# Fitting a helical minibinder to a winged helix-turn-helix regulator

A proline-rich loop beside a pair of arginines poses a mixed chemical problem. The loop offers nonpolar rings and exposed backbone carbonyls, while the arginines carry positive charges that are costly to take out of water. This site belongs to a bacterial winged helix-turn-helix transcriptional regulator, and a 75-residue minibinder has to accommodate both kinds of surface.

The target sequence: MLELTRPDGKTVTFNCPVEASLSVVAGKWKLVILWYLRSSILRFSELRRAMPDVTQQMLTAQLRELEADGVVKRRVYPQVPPKVEYSITEFGRTLDPLVDEMYRWGGVYIAHMRGHAEKRSRRQKR

The starting binder: DRYDDSNDGLIKALAAAAYDFESAVESGSDYRDDLRRFERFLSEARERAKNSPKVRKFYEAYREFLREVLREISQ

Predicted complex (target, then binder):
Amino acid sequence: MLELTRPDGKTVTFNCPVEASLSVVAGKWKLVILWYLRSSILRFSELRRAMPDVTQQMLTAQLRELEADGVVKRRVYPQVPPKVEYSITEFGRTLDPLVDEMYRWGGVYIAHMRGHAEKRSRRQKR
Amino acid sequence: DRYDDSNDGLIKALAAAAYDFESAVESGSDYRDDLRRFERFLSEARERAKNSPKVRKFYEAYREFLREVLREISQ
């Protein structure tokens, strides 16, 4: 059993490191957010535009969680109204190989499913 | 004096709290904790404004920003 104190002061326990990874990147949108932030500093509206299926409430929650885990940081410009930009932290950069592998494997999956559909189409023509 | 060392930090914290409060209002989320946090930083900025014209300028701007967002809620 592995035990950690998170940046927000809460204690969590894990049976293996894979569970720790999931505690950071689980959820529908977190790895997609990291994909868009890997090469760019973006405002909230730019992230919304890149991910049109995410709601404002969901994107806000996902970004707050990534920030609390120390993976994403906000830069706040104290003008009125305030301007906020999101970027990956130095620690968050350690996730880049995982994000890249997720992208690569997603391509493998898509190719697999296309081949599966082609096999069914040929059988139906018979 | 240490007041000047933390004034930019307070101004950034105030702006972040204002952003979080308005975002919660716009999304229809429960904004009560965000409002309390924003009001806390405004109170701190009010006290610092006594000794910092820079903090005073931001305090006044964000106080008016709070009033504007509250008017939106009351509609």
């Amino acid at each position: 059993m592995l035990e950690l104190t998170r940046p927000d002061g809460k204690t969590v326990t894990f049976n293996c490191p894979v569970e720790a990874s999931l505690s950071v990147v689980a959820g529908k949108w977190k790895l997609v957010i990291l994909w868009y932030l890997r090469s760019s500093i973006l405002r909230f509206s730019e992230l919304r535009r890149a991910m049109p299926d995410v709601t404002q409430q969901m994107l806000t929650a996902q970004l707050r969680e990534l920030e609390a885990d120390g993976v994403v940081k906000r830069r706040v410009y104290p003008q009125v109204p305030p301007k906020v930009e999101y970027s990956i932290t130095e620690f968050g950069r350690t996730l880049d190989p995982l994000v890249d592998e997720m992208y690569r494997w997603g391509g493998v999956y898509i190719a697999h499913m296309r081949g599966h559909a082609e096999k069914r189409s040929r059988r139906q023509k018979r | 004096d240490r007041y000047d060392d933390s004034n930019d930090g307070l101004i950034k914290a105030l702006a972040a709290a204002a952003y979080d409060f308005e975002s919660a209002v716009e999304s229809g989320s429960d904004y009560r904790d965000d409002l309390r946090r924003f009001e806390r930083f405004l109170s701190e900025a009010r006290e610092r404004a006594k000794n910092s014209p820079k903090v005073r300028k931001f305090y006044e701007a964000y106080r008016e920003f709070l009033r504007e967002v509250l008017r939106e809620i009351s509609q």

All structures and outcomes here are computed, not measured in the laboratory. Each mutant carries one replacement in the binder and is compared with the running best.

At the start, binder helices 1 and 3 meet the target loop running from P78 to P82. Helix 1 also reaches the target's strand residues R74 and V84 and its helical residues Q57 and R64.

## Along helix 1

Does A15T make a stronger binder, a weaker one, or no difference? A much weaker one, by prediction. Binder A15 rests against target P78, and with threonine there the model cannot place the binder with confidence. A branched, partly polar side chain probably fits badly where a methyl group sits snugly.

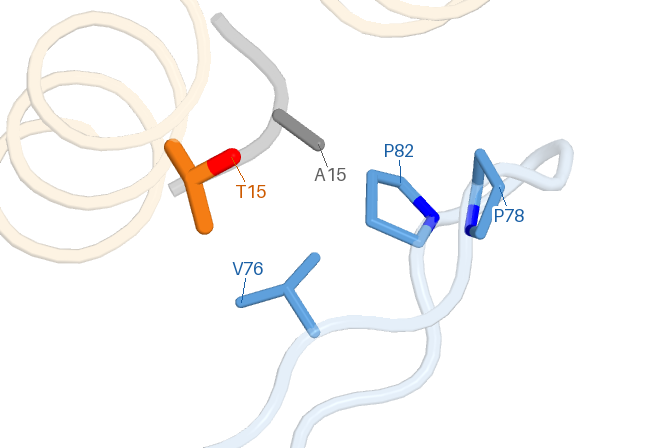
A15T near target V76, P78 and P82, with the old side chain in gray, the new one in orange and target residues in blue. These views use one predicted model apiece and draw its polar contacts as dashes; a bond that most other predictions lack is treated as absent in the text.

Is E26K a gain-of-affinity replacement? Yes, predicted affinity improves greatly. Glutamate and lysine both merely graze target Q56, so direct contacts do not explain the gain. Hydrogen bonds do appear elsewhere: binder Y19 to target Y86, the binder's D20 backbone to target R64, and binder Y62 to the backbone of target P78. The whole binder may be seated better. E26K joins the running best.

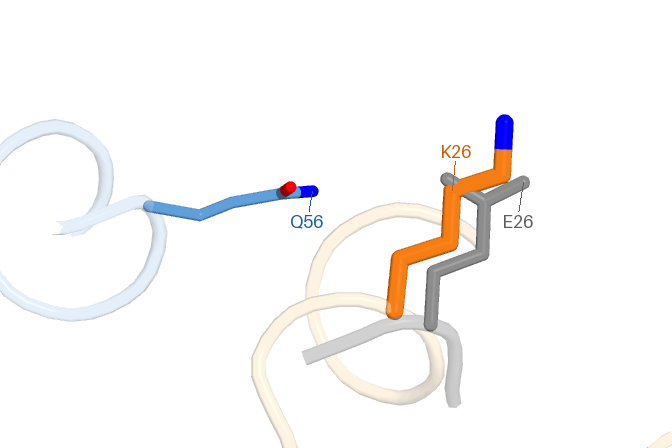
E26K beside target Q56.

What does A18Y do to affinity? The computed affinity decreases. Binder A18 only brushes target P82, whereas tyrosine lies against it, and binder F58 picks up target Q79 and V80. But binder Y19 loses P82, and binder Y62 loses both its contact with target V80 and its hydrogen bond to the P78 backbone. The new ring seems to displace more useful contacts than it adds.

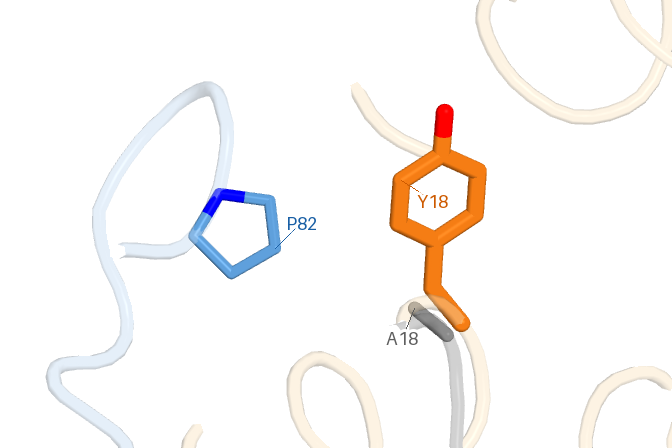
A18Y beside target P82.

## Around the target's arginines

How does binding shift, if at all, with D20S? It is predicted to shift sharply downward. Binder D20 forms salt bridges with target R64 and R74, and its backbone hydrogen-bonds to R64. The serine mutant has no reliable modelled arrangement. Serine is polar, but it lacks the negative charge that presumably holds these arginines.

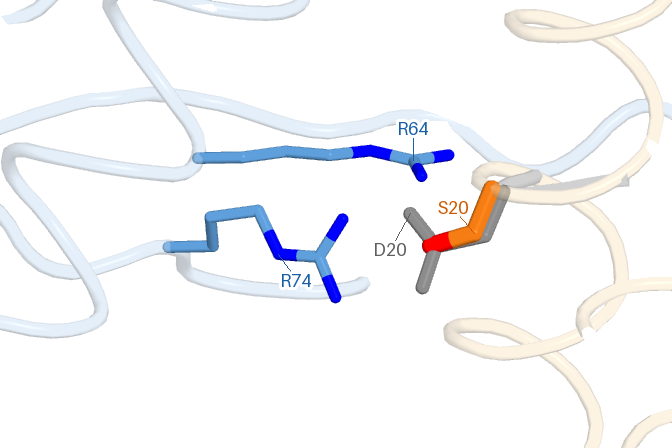
D20S laid onto the earlier design's pose, with target R64 and R74.

Where does D34E belong: stronger, weaker or unchanged? It is modelled as weaker. On binder helix 2, either acid forms a salt bridge with target R64. With glutamate, however, binder D20 loses its salt bridge and backbone hydrogen bond to R64, and binder Y62 loses its bond to the target's P78 backbone. The longer side chain may draw the shared arginine out of position.

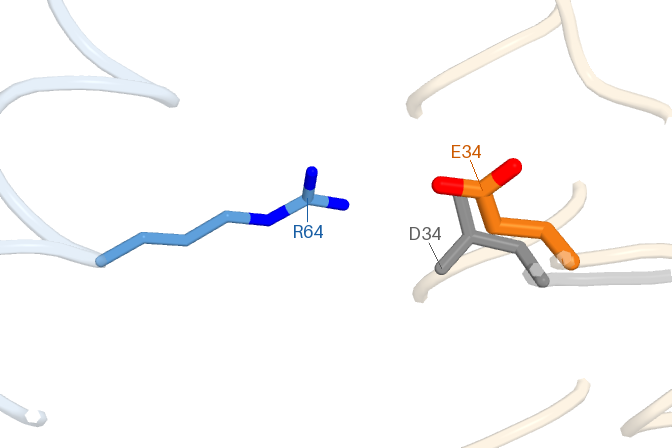
D34E beside target R64.

Does A16Q improve affinity? No, it greatly reduces predicted affinity. Binder A16 sits at the edge of contact with target R74 and V76, and glutamine leaves the complex without a trustworthy pose. A light contact need not mean spare room, and this side chain is probably too long for the gap.

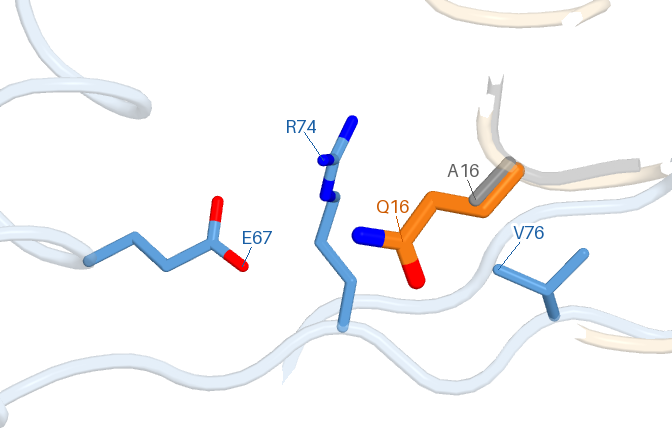
A16Q among target E67, R74 and V76.

## The wing and the strands beside it

What is the effect of Y19R? Computed affinity decreases steeply. Binder Y19 lays its ring against target P82 and V84 and hydrogen-bonds to target Y86. With arginine, no convincing complex emerges. The likely trouble is that a flexible cation replaces an aromatic ring on a nonpolar patch, close to the target's own R74.

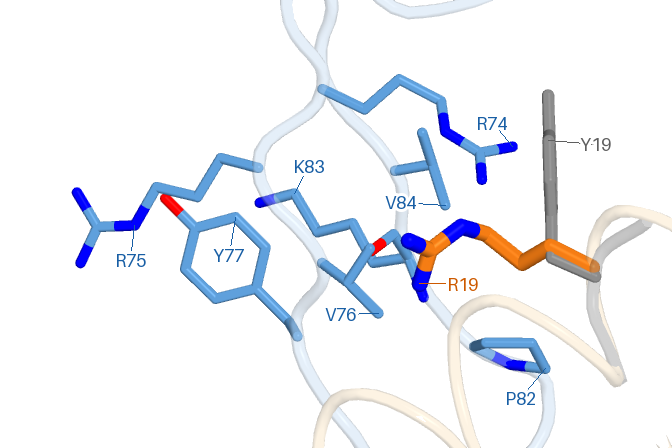
Y19R laid onto the earlier design's pose, with target residues including R74, V76, P82 and V84.

Which way does binding move with Y62N? Far downward, in the model. From helix 3, binder Y62 covers target P78, V80 and P82 and hydrogen-bonds to the backbone of P78 and Q79. Asparagine keeps only a glancing contact with V80, and binder A15 also comes away from P78. The amide can form hydrogen bonds, but it appears too short to reach these partners or cover the loop.

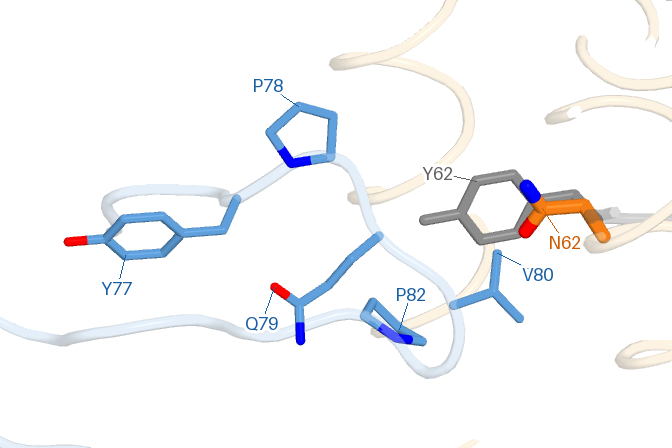
Y62N beside the target stretch from Y77 to P82.

Is D20M stronger, weaker or much the same? It is expected to be far weaker. Methionine cannot reproduce the salt bridges from binder D20 to target R64 and R74, and the binder's placement becomes uncertain. A small polar residue and a long nonpolar one now fare alike here, which points to the missing charge.

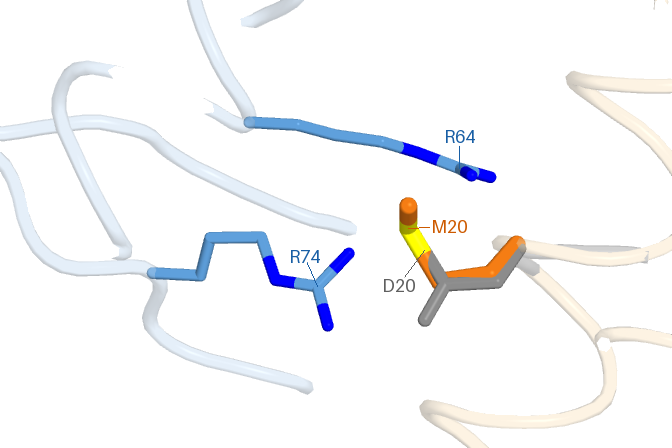
D20M laid onto the earlier design's pose, with target R64 and R74.

Does Y19F bring a gain in affinity? No, it lowers predicted affinity. Phenylalanine keeps the binder's ring against target P82 and V84 but has no hydroxyl to bond with target Y86. The loss is milder than with arginine, suggesting that the ring supplies the basic fit and the hydroxyl adds to it.

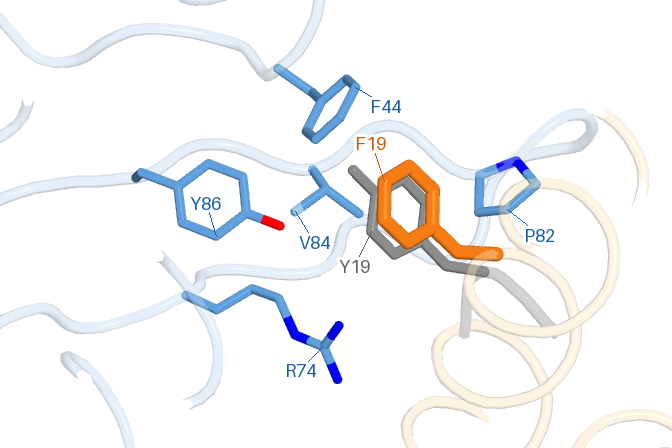
Y19F among target F44, R74, P82, V84 and Y86.

How does A16S affect affinity? The modelled affinity increases. Where binder A16 only skims target R74 and V76, serine hydrogen-bonds to R74, and binder D20 also settles against target R64. Serine seems small enough for the space that rejects glutamine, while offering the arginine an oxygen. A16S is carried forward alongside E26K.

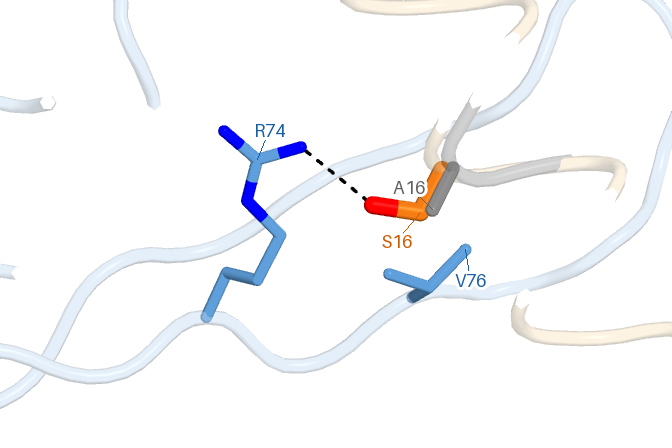
A16S beside target R74 and V76.

Does binding shift with Y19A? It shifts a long way downward, by prediction. Alanine removes both the binder ring that meets target P82 and V84 and the hydroxyl that reaches target Y86, and no dependable pose is found. Since alanine adds neither bulk nor charge, losing the tyrosine appears sufficient to unsettle the interface.

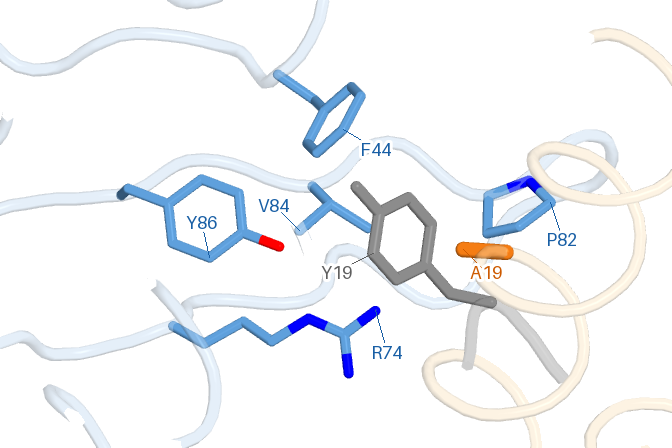
Y19A laid against target F44, R74, P82, V84 and Y86.

## The glutamine edge

Would S27G count as stronger, weaker or unchanged? It is essentially unchanged in the prediction. Binder S27 leans on target Q56 and Q57, which glycine scarcely reaches. Meanwhile, binder Y19 gains contact with target R74, and binder A61 with target V80. Either the serine contributes little or these additions offset its loss. The running best keeps S27.

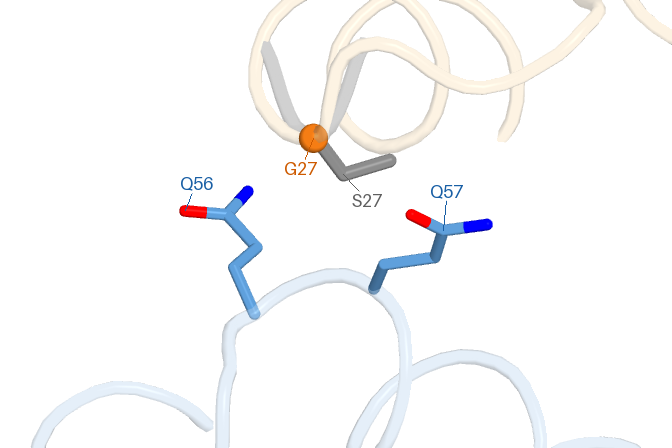
S27G beside target Q56 and Q57.

## The proline-rich loop and its flanks

Is Y62M a replacement that raises affinity? No, computed affinity falls heavily. Methionine still meets target V80 and P82, but gives up the tyrosine's contact with P78 and its hydrogen bonds to the loop backbone. Binder A15 gains target P82 and binder F58 gains Q79, while binder Y19, D20 and F65 lose close contact with target P82, R64 and V80, respectively. Taken with the asparagine mutant, this suggests the position needs nonpolar bulk and a hydrogen-bond donor together.

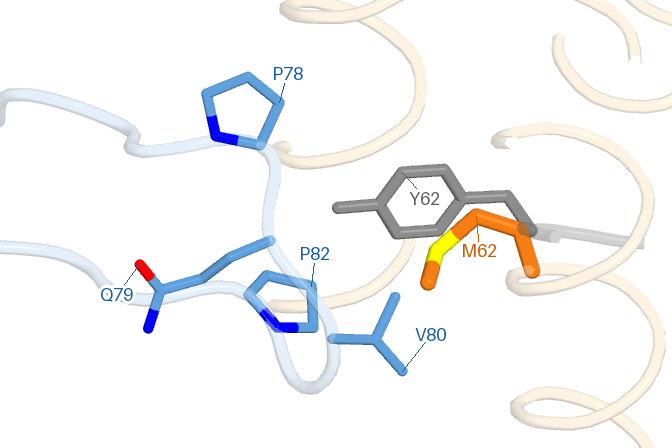
Y62M beside target P78, Q79, V80 and P82.

What happens to affinity with I11M? It is predicted to decrease markedly. Binder I11 presses against target P78, which methionine hardly contacts. Binder A15 also loses P78, binder Y62 loses its hydrogen bond to that proline's backbone, and binder D20 lies less closely against target R64. New contacts from binder Y19, F58 and A61 do not compensate. Isoleucine's compact, branched shape probably helps hold the loop in place.

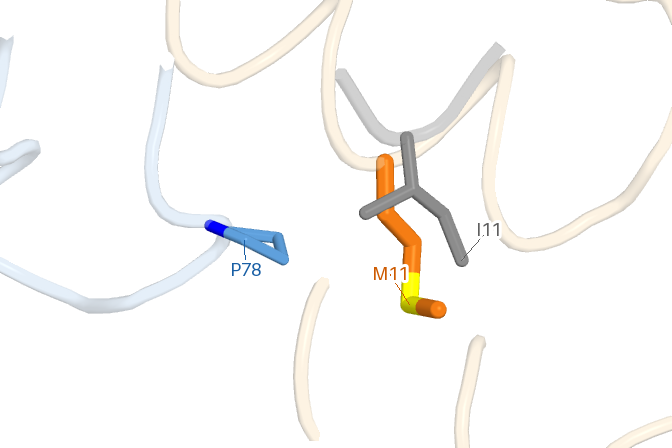
I11M beside target P78.

In which direction, if any, does K12I move binding? Upward, according to the model. Binder K12 makes only marginal contact with target V76, whereas isoleucine nestles against target P78. It joins binder I11, A15, F58 and Y62 around that proline, plausibly extending the nonpolar cover without disturbing its neighbors. K12I enters the running best.

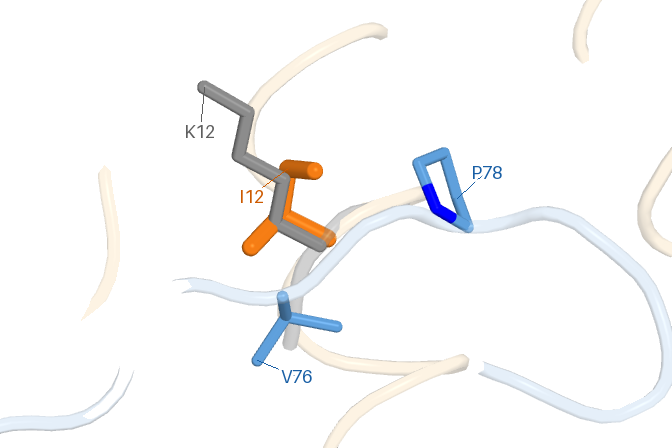
K12I beside target V76 and P78.

Does S16R strengthen binding, weaken it or leave it alone? It weakens predicted binding severely. Binder S16 hydrogen-bonds to target R74. Arginine instead forms a salt bridge with target E67 and lies against V76 and R74, bringing positive charges close together. Repulsion probably outweighs the new salt bridge, and the result with neutral glutamine suggests that length is a problem too.

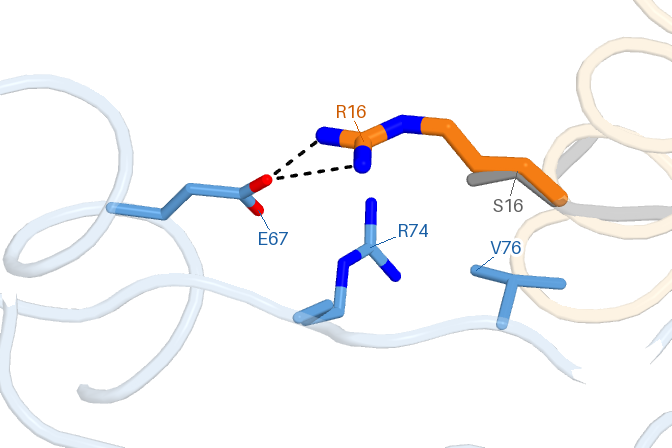
S16R among target E67, R74 and V76.

Does affinity gain from A61V? No, the computed affinity drops. Binder A61 is only just within reach of target V80, and valine makes fuller contact, while binder S16 gains contact with target V76. Yet binder Y62 loses both its fit against target P78 and its hydrogen bond to that residue's backbone. As with A18Y, added bulk seems to come at the expense of a neighboring tyrosine.

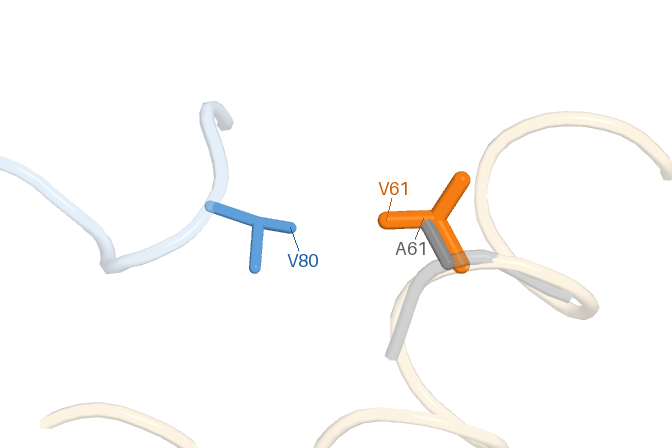
A61V beside target V80.

## The complex as a whole

The best design overall carries K12I + A16S + E26K. It is predicted to bind far better than the starting design, and its interface is modelled with confidence.

Its sequence: DRYDDSNDGLIIALASAAYDFESAVKSGSDYRDDLRRFERFLSEARERAKNSPKVRKFYEAYREFLREVLREISQ

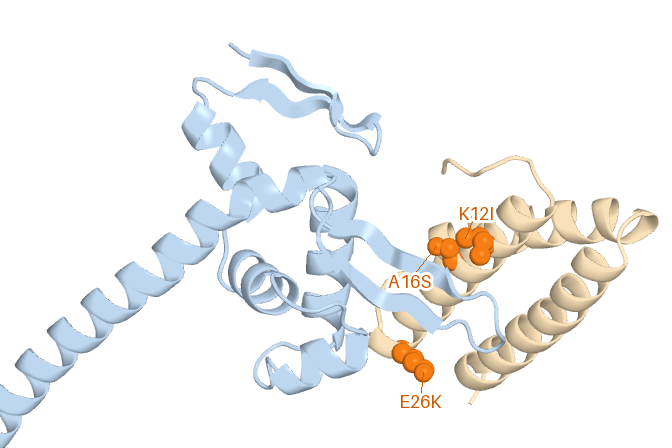
The whole final complex, with the target in pale blue, the binder in pale orange and the side chains that differ from the start as orange spheres.

## What this target wants

At the target's loop, the predictions favor closely fitted nonpolar side chains. Around target P78, that means isoleucine at binder positions 11 and 12 and a small alanine at 15. Binder F58 and F65 add aromatic cover along the loop, though neither is varied here.

They also favor tyrosine at binder positions 19 and 62, where ring and hydroxyl both appear useful. Binder Y19 spans target P82, V84 and Y86, while binder Y62 covers the loop and bonds to its backbone.

Opposite the target's arginines, the modelled preference is for short, oxygen-bearing side chains: binder D20 for R64 and R74, D34 for R64, and S16 for R74. Lysine is strongly favored over glutamate at binder position 26, for reasons its own contacts do not reveal, and position 27 tolerates glycine.

The predictions argue against removing the charge at binder position 20, lengthening the acid at 34, placing long or positive side chains at 16, and adding bulk at 15, 18 or 61. On this surface, a new contact tends to be favored only when the existing tyrosine and arginine interactions stay intact.